User: The target is a DUF6197 family protein from Streptomyces, possibly just one domain of it: MTPEEILNSAADIIRRDGWYQGDNDNGDSSRGPVCLMGAIGRACTGNSRASIVDTMGDFEPGWEAAGDAVQRVVATIGTDYVGNWNDRRERTAEDVLLTLKKAAND

The starting binder is a nanobody: EVKLVESGGGLVQPGGSLRLSCAASGSISVIYLMGWYRQTPGKQRDLVADITDRGRTKYGDSVKGRFTISRDNTKNTVYLQMNSLKPEDTAVYYCYGIFGDFRPYWGQGTQVTVSS

A model of the two together, with the target as the first chain:
């Protein structure tokens, strides 16, 4: 998947499964609400908590393009602290969806 | 780029304790995840523990209740407190991390040996 495809898929996942403020998801890694980073993980792997690296120390399948997608989000929101940004009290799902759309279109 | 340096390994008797440290250095803006894997000769690496930027921890089944991962945000360092050590805990322990560039980094490994 390209970074653009990952970011668009993450937005679709948030629309489908709901948005979560917290670490990755609400406890359902496959279908439950997800934070911004959890949505990217689910887009890449089908699991918002999937291991990023395999037992040989390489990226698990699907994670290779995720770094560029995350860097586009960082550039869009102006901070690497993506989890903190997602969890701000005033944050909304619409903010996150707009961010993913902007990052995908760069 | 980021470099990870483990310390604190060694030889300990069964039932003993060790504390591993892993310090991250280099171009660090954020730590998404840091943790520990271990590997015995001829086997794959197994997850020991990890901790996220928001403090959520995950443990391998064989170490739950005996090992504790913690993080010192002021030093970009994670610790693994290993209690009630058993001979089957003998392995090379590797620090790993995911940082602001969203790339995996691995330490060189530190040997832990649990033997009478």
């Amino acid at each position: 998947m390209t970074p653009e495809e990952i970011l668009n898929s993450a937005a679709d996942i948030i629309r489908r499964d709901g948005w979560y403020q917290g670490d990755n998801d609400n406890g359902d890694s496959s279908r439950g609400p997800v934070c911004l980073m959890g949505a990217i993980g689910r887009a890449c792997t089908g699991n918002s908590r999937a291991s990023i690296v395999d037992t040989m120390g390489d990226f698990e399948p699907g994670w290779e393009a995720a770094g560029d997608a995350v860097q586009r989000v960082v550039a869009t929101i102006g901070t690497d602290y993506v989890g903190n940004w997602n969890d701000r009290r005033e944050r909304t799902a619409e903010d996150v969806l707009l961010t993913l759309k902007k990052a995908a279109n760069d | 780029e980021v470099k990870l340096v483990e310390s604190g390994g060694g030889l300990v008797q069964p039932g003993g304790s060790l504390r591993l440290s892993c310090a991250a250095s280099g171009s660090i803006s954020v730590i998404y995840l840091m943790g520990w894997y271990r590997q015995t000769p001829g086997k794959q690496r197994d997850l020991v523990a990890d901790i996220t930027d928001r403090g959520r921890t995950k443990y391998g089944d064989s170490v739950k209740g005996r090992f504790t991962i913690s993080r010192d945000n002021t030093k970009n360092t994670v610790y693994l407190q290993m209690n009630s050590l058993k001979p089957e805990d003998t392995a090379v322990y590797y620090c790993y991390g995911i940082f602001g560039d969203f790339r995996p980094y691995w330490g060189q490994g530190t040997q832990v040996t649990v033997s009478s």

Where do they meet?

Expert: Structures and binding outcomes here are all computed, not measured. Numbering runs sequentially along each chain rather than following an antibody scheme. The nanobody's CDR1 lies against the target loop carrying Asp80 and Tyr81, and CDR2 faces the acidic loop around target Asp23. CDR3 covers a largely nonpolar surface that includes target Ile52, Trp63 and Val70. Each round mutates the parent, meaning the best binder so far.

User: The first round makes G100D and F102H in CDR3. Gly100's backbone hydrogen-bonds to target Gln71, and Phe102 nestles among target Met37, Ile52, Trp63, Ala66, Gly67 and Val70. What happens?

Expert: The variant is predicted to bind more weakly and has no reliable placement. Histidine may be too polar for that patch, or the added charge may be unwelcome.

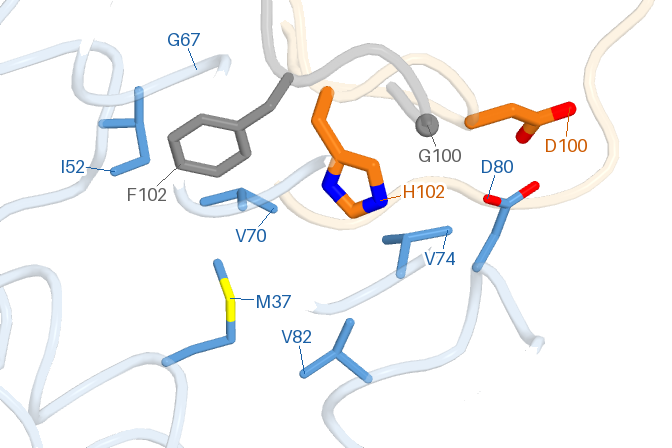
F102H and G100D near target Ile52, Val70 and Asp80, with old side chains gray, new ones orange and target residues blue. Each close-up shows one of several predicted models, with close polar atoms joined by dashes; some don't hold up in repeat predictions, and the text doesn't count them.

User: What about V30N and Y32V in CDR1? Val30 rests against target Asp80 and Tyr81, and Tyr32 hydrogen-bonds to the Asp80 backbone.

Expert: Predicted binding is about the same, so the parent stays. Val32 has no lasting contact, but Asn30 keeps valine's neighbors and bonds to the target Asp80 backbone, perhaps compensating.

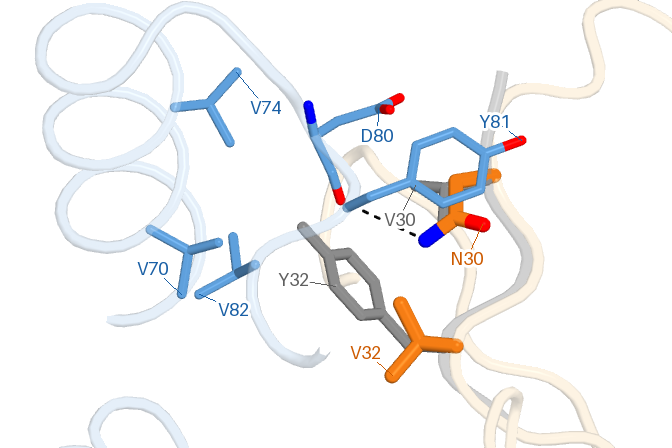
V30N and Y32V beside target Asp80 and Tyr81.

User: Next are R54K and F102L. Arg54 in CDR2 forms salt bridges with target Asp23 and Asp87 and bonds to the Gly22 backbone. Phe102 occupies the nonpolar patch.

Expert: This pair is predicted to bind more weakly, with no dependable pose. Lysine keeps the charge but lacks arginine's broad hydrogen-bonding tip, and leucine may fit the patch poorly. Either could be responsible.

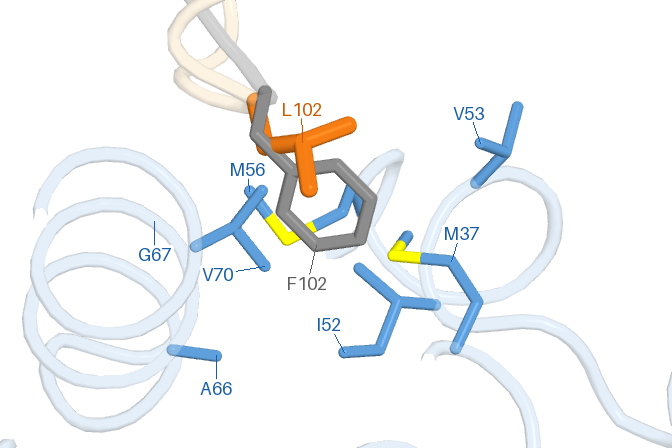
F102L among target Met37, Ile52 and Val70.

User: And S29D with P104F? Ser29 hydrogen-bonds to target Asp80 and, through its backbone, Tyr81. Pro104 touches target Phe59.

Expert: The mutant is predicted to bind more weakly, and its position is uncertain. Repulsion between the new Asp29 and target Asp80 is plausible, though the bulky Phe104 could also contribute.

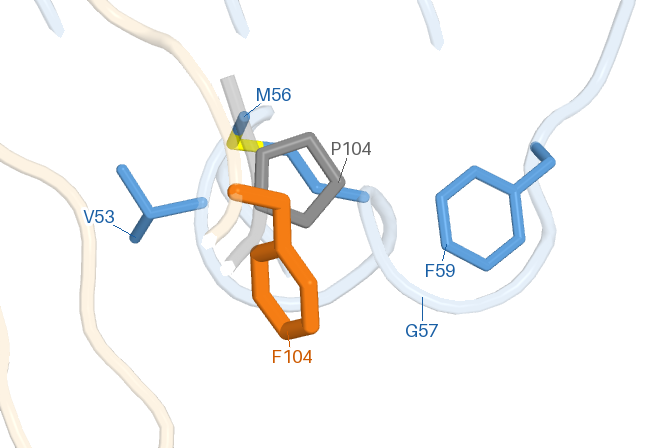
P104F near target Met56 and Phe59.

User: How do T52R and G100P fare? Thr52 hydrogen-bonds to target Asp23, and Gly100 to target Gln71.

Expert: Together they are predicted to bind more tightly, and both enter the parent. Arg52 makes salt bridges with target Asp23 and Asp54, despite the nearby target Arg49. Pro100 keeps the backbone bond and adds contact with target Asp80. Charge pairing, a stiffer CDR3 or both may explain the gain.

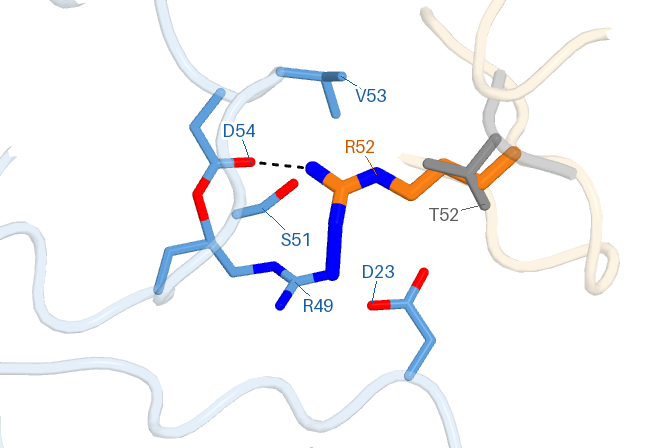
T52R with target Asp23, Arg49 and Asp54.

User: Now Y32H, R56K and R103N. Tyr32 contacts target Met37 and the Asp80 backbone. Arg56 lies along target Asp23 and pairs with Asp25, while Arg103 grazes target Trp63.

Expert: The variant is predicted to bind far more weakly and cannot be placed with confidence. Shorter side chains may miss their partners, but no single mutation can be blamed.

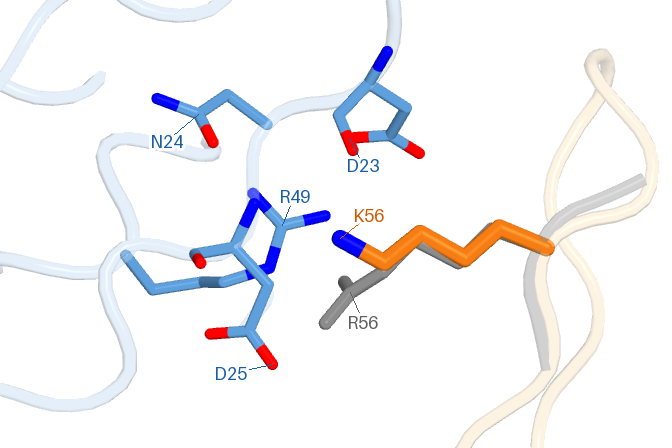
R56K overlaid on the parent's pose, near target Asp23 and Asp25.

User: What of V30I and R52T? Val30 sits against target Asp80 and Tyr81, and Arg52 bridges target Asp23 and Asp54.

Expert: Predicted binding hardly changes, and the parent stands. Ile30 keeps the same neighbors, and Thr52 hydrogen-bonds to target Asp23 again. The salt bridges therefore seem dispensable in this parent, unless isoleucine offsets their loss.

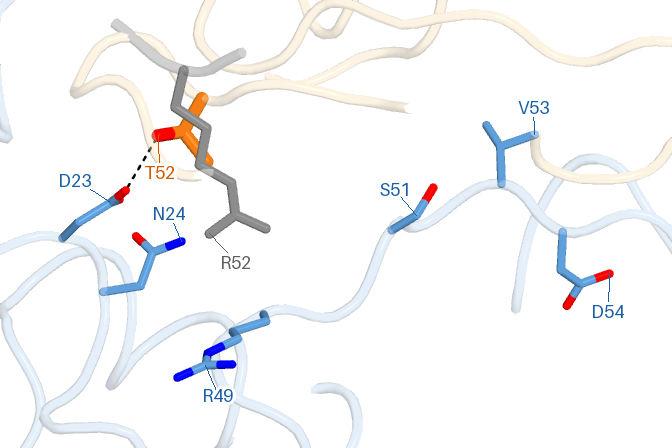
R52T near target Asp23 and Asp54.

User: Then L33V, R52K and P104F? Leu33 touches target Val53, Arg52 holds its salt bridges, and Pro104 now meets target Trp63.

Expert: These are predicted to bind more weakly, in a shifted pose. Val33 loses steady contact, and Lys52 touches target Asp23 without a salt bridge. Phe104 reaches target Val53, Gly57 and Phe59, but binder Tyr32 loses its hydrogen bond. The new contacts apparently do not make up for the losses.

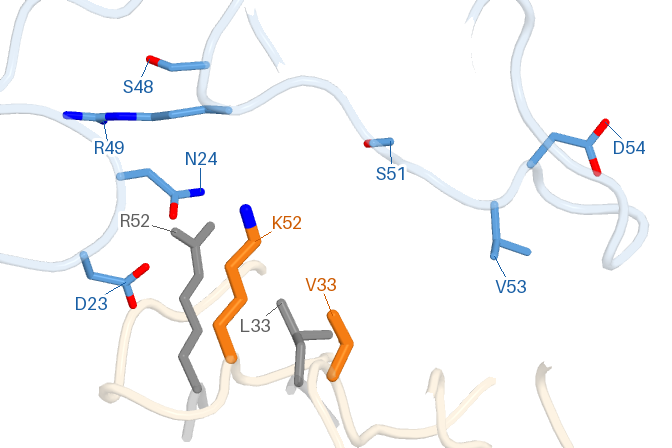
R52K and L33V around target Asp23, Val53 and Asp54.

User: Consider R54Y and R103G. Arg54 contacts target Gly22, Asp23 and Gly83 and pairs with Asp87. Arg103 only brushes target Trp63.

Expert: The result is predicted to bind much more weakly, without a trustworthy pose. Tyrosine cannot replace the salt bridge, a likely cost, although glycine may also loosen CDR3.

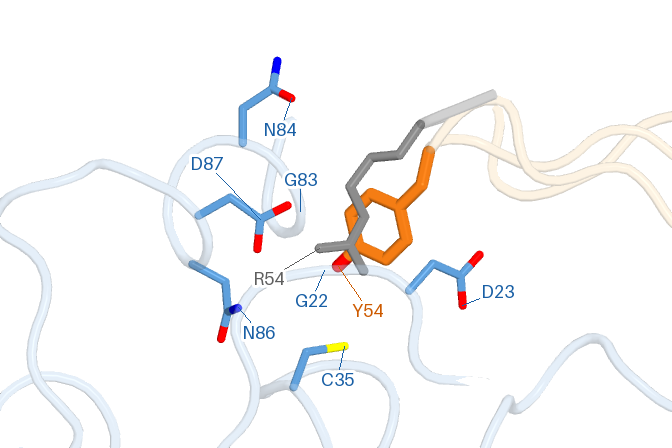
R54Y superimposed on the parent's pose, near target Gly22, Asp23 and Asp87.

User: What do V30Y and P104T do? Val30 lies by target Asp80 and Tyr81, and Pro104 by target Trp63.

Expert: The binder is predicted to bind far more weakly, and no clear arrangement emerges. Tyrosine may be too large where asparagine and isoleucine fit, or CDR3 may need proline's rigidity.

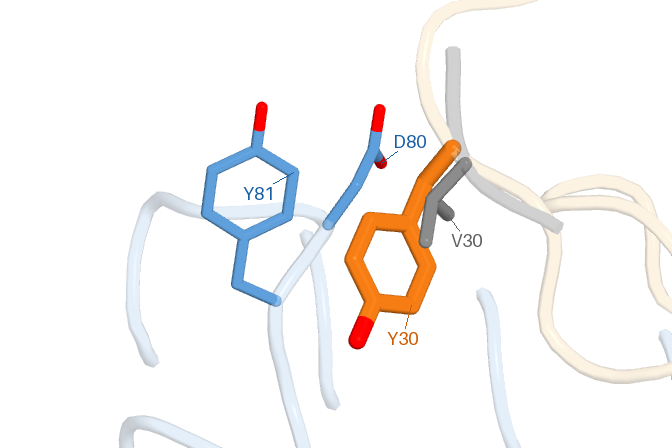
V30Y beside target Asp80 and Tyr81.

User: And S29A with R54V? Ser29 bonds to target Asp80 and Tyr81, while Arg54 spans target Gly22 and Asp87.

Expert: This combination is predicted to bind much more weakly, with its placement unresolved. Both mutations remove polar groups that pair with target aspartates, so either loss could matter.

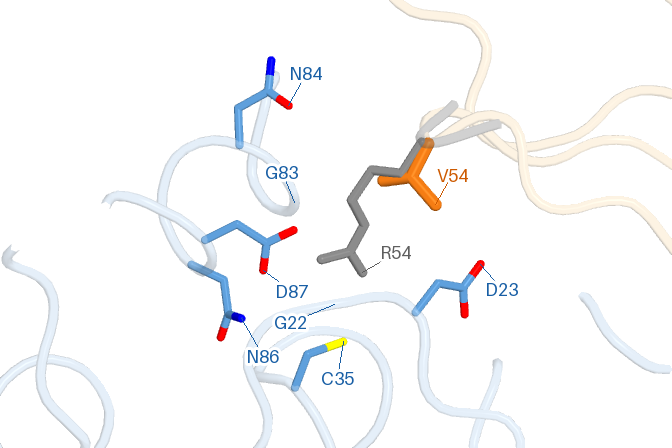
R54V laid over the parent's pose, near target Gly22, Asp23 and Asp87.

User: Next come L33R, R56H and D101E. Leu33 touches target Val53, Arg56 pairs with target Asp25, and Asp101 has no steady partner.

Expert: The trio is predicted to bind more weakly. Yet Arg33 gains a salt bridge to target Asp54 and bonds to the Val53 and Asp54 backbones. His56 hydrogen-bonds to target Asp25 in place of the salt bridge, and Glu101 skims target Gln71. The contacts do not readily explain the decline.

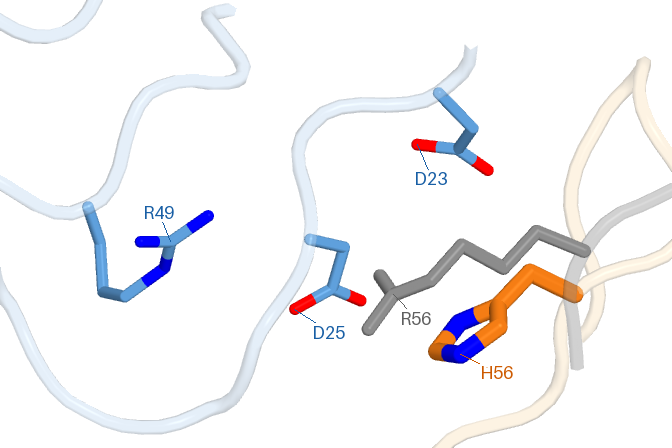
R56H near target Asp23, Asp25 and Arg49.

User: How about S29H, Y32R and R54T? Ser29 and Tyr32 both bond to target Asp80, and Arg54 pairs with target Asp87.

Expert: The mutant is predicted to bind far more weakly and finds no convincing pose. Disturbing hydrogen bonds in CDR1 and CDR2 at once may leave too little to hold it in place.

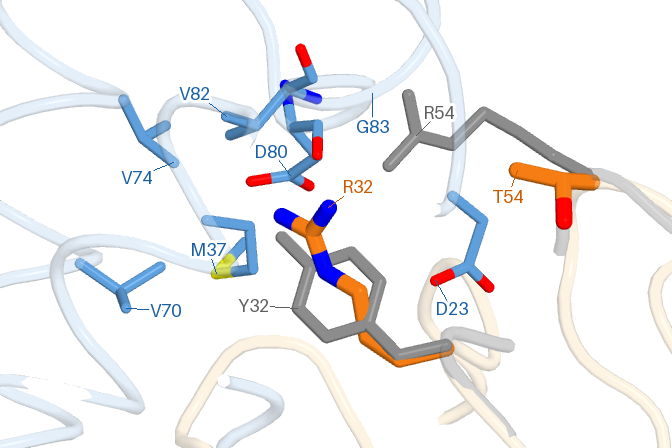
R54T and Y32R overlaid on the parent's pose, near target Asp23, Met37 and Asp80.

User: What follows from L33I, R52T and R56H? Leu33 meets target Val53, and the arginines pair with target Asp23, Asp54 and Asp25.

Expert: They are predicted to bind more weakly, and the pose moves. Ile33 and Thr52 make only glancing contacts. His56 bonds to target Gly22 and Arg49, while binder Arg54 loses its bond to Gly22. Giving up both arginines beside this acidic surface may be costly.

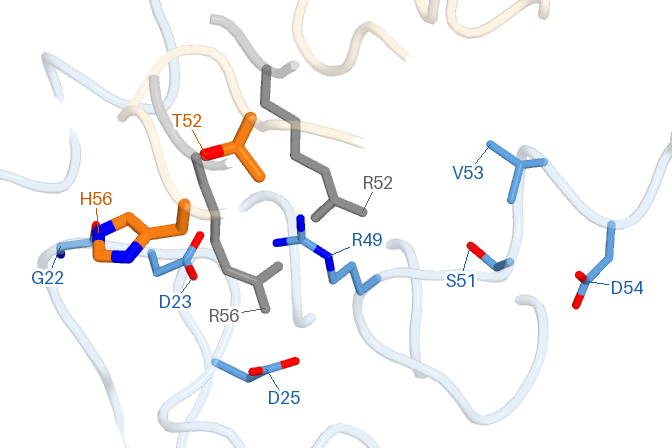
R56H and R52T near target Gly22, Asp23, Asp25 and Asp54.

User: And R56H, P100S and R103M? Arg56 pairs with target Asp25, Pro100 contacts target Gln71 and Asp80, and Arg103 grazes target Trp63.

Expert: This set is predicted to bind much more weakly. His56 still touches target Asp23 and Asp25 but bonds to neither, Ser100 keeps proline's contacts, and Met103 has no steady partner. Binder Tyr32 loses its hydrogen bond, and binder Leu33 and Ile98 leave target Val53, suggesting a looser fit overall.

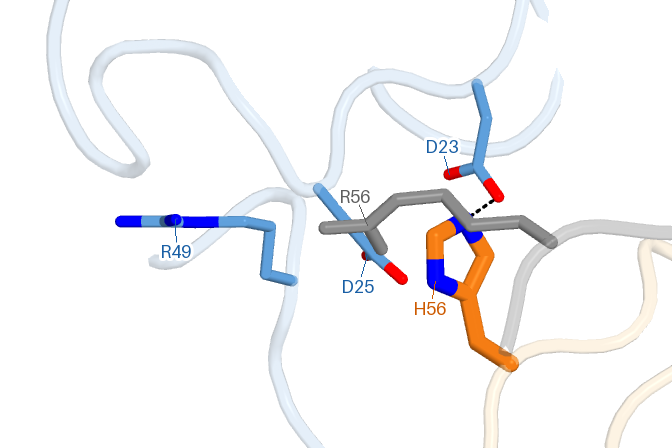
R56H beside target Asp23 and Asp25.

User: Now D50S, R56Y and F102M. Asp50 has no steady contact, Arg56 pairs with target Asp25, and Phe102 rests against target Ile52, Gly67 and Val70.

Expert: The variant is predicted to bind far more tightly and becomes the parent. Ser50 lightly touches target Asp54. Tyr56 lies along target Asp23, Asn24 and Asp25, hydrogen-bonding to Asp25. Met102 contacts target Val53, Met56, Gly67 and Val70. Removing a negative charge near target Asp54 may help, as may tyrosine's broad ring and methionine's flexibility, but their shares cannot be separated.

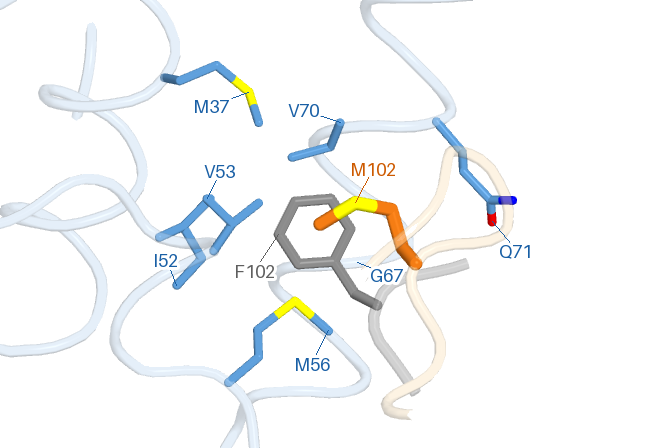
F102M among target Val53, Met56, Gly67 and Val70.

User: What about Y32L and L33I? Tyr32 now touches target Val53 and bonds to the Asp80 backbone. Leu33 contacts target Val53 and Asp54.

Expert: The pair is predicted to bind far more weakly, with no secure placement. Leucine lacks tyrosine's hydroxyl, and isoleucine branches closer to the backbone, so hydrophobicity alone seems insufficient here.

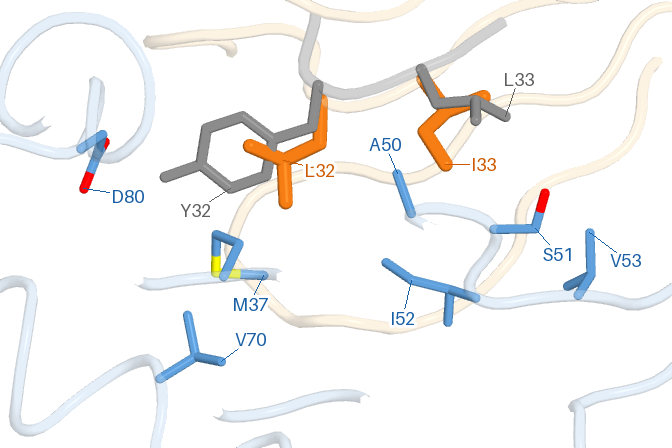
Y32L and L33I near target Val53 and Asp80.

User: Then Y32K and S50A? Tyr32 spans target Val53 and Asp80, and Ser50 just reaches target Asp54.

Expert: Again the mutant is predicted to bind much more weakly, and its pose is uncertain. Losing tyrosine's more extensive contacts seems the likelier cause, though the serine's role is not isolated.

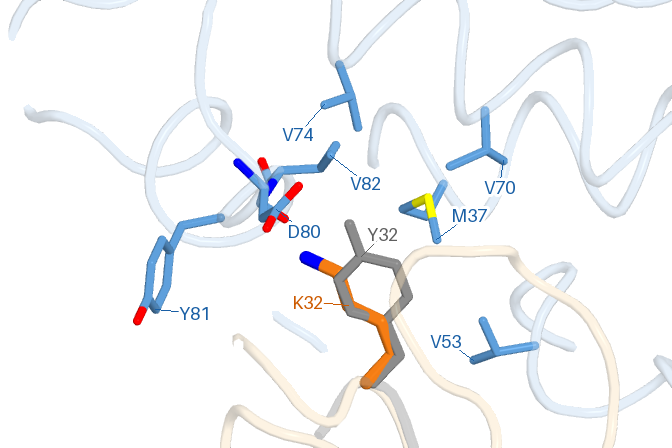
Y32K superimposed on the parent's pose, near target Val53 and Asp80.

User: And R52T with D101G? Arg52 now bridges target Asp23 and Asp54, touches Ser51 and Val53, and bonds to the Asn24 backbone. Asp101 brushes target Gln71.

Expert: This variant is predicted to bind far more weakly. Thr52 has no lasting contact, Gly101 still brushes target Gln71, and binder Leu33 loses touch with target Asp54. Threonine was tolerated earlier, so either Arg52 matters more in this parent or glycine unsettles CDR3.

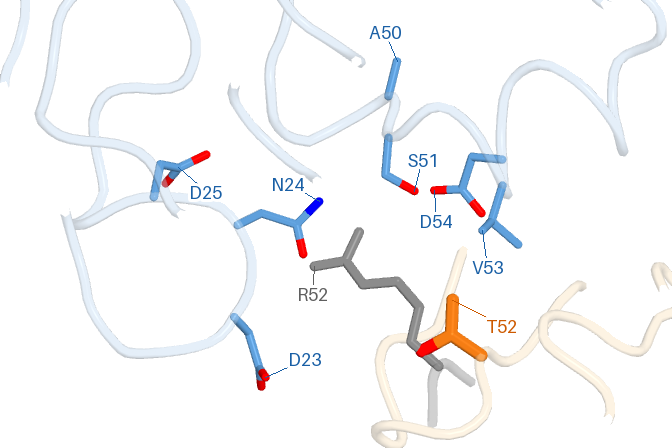
R52T near target Asp23, Asn24 and Asp54.

User: Which design is best overall?

Expert: The one carrying D50S, T52R, R56Y, G100P and F102M. It is predicted to bind far more tightly than the start, with moderate confidence in the modelled interface: EVKLVESGGGLVQPGGSLRLSCAASGSISVIYLMGWYRQTPGKQRDLVASIRDRGYTKYGDSVKGRFTISRDNTKNTVYLQMNSLKPEDTAVYYCYGIFPDMRPYWGQGTQVTVSS

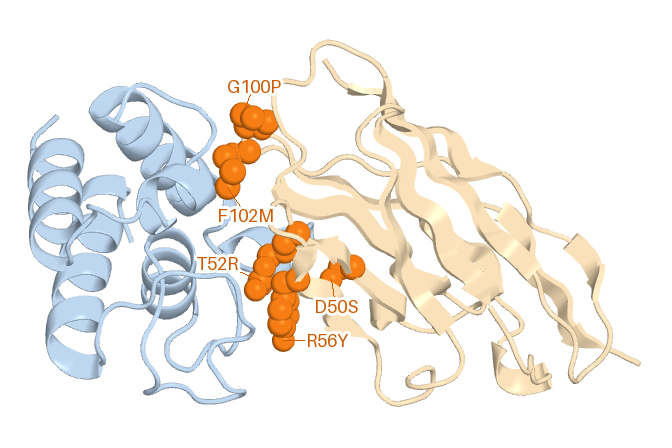
The final complex, with the target pale blue, the binder pale orange and side chains that differ from the start as orange spheres.

User: What does this target want from a binder?

Expert: The predictions favor a CDR2 that complements its aspartates: Arg52 between target Asp23 and Asp54, Arg54 reaching target Asp23 and Asp87, and Tyr56 along the loop at target Asp25. Neutral serine at binder position 50 accompanies them.

In CDR1, they favor Ser29 and Tyr32 as hydrogen-bond donors to target Asp80, a modest side chain at position 30, and Leu33 against target Val53. In CDR3, they favor prolines at 100 and 104, with nonpolar Ile98 and Met102 covering the surface around target Val53, Met56 and Val70.

They discourage replacing binder Arg54 or Pro104, adding acidic residues near target Asp80, and putting histidine at binder position 56. Even conservative swaps, such as lysine for arginine or isoleucine for leucine, appear in variants predicted to bind more weakly. Because every round combines mutations, each single-position preference remains an inference.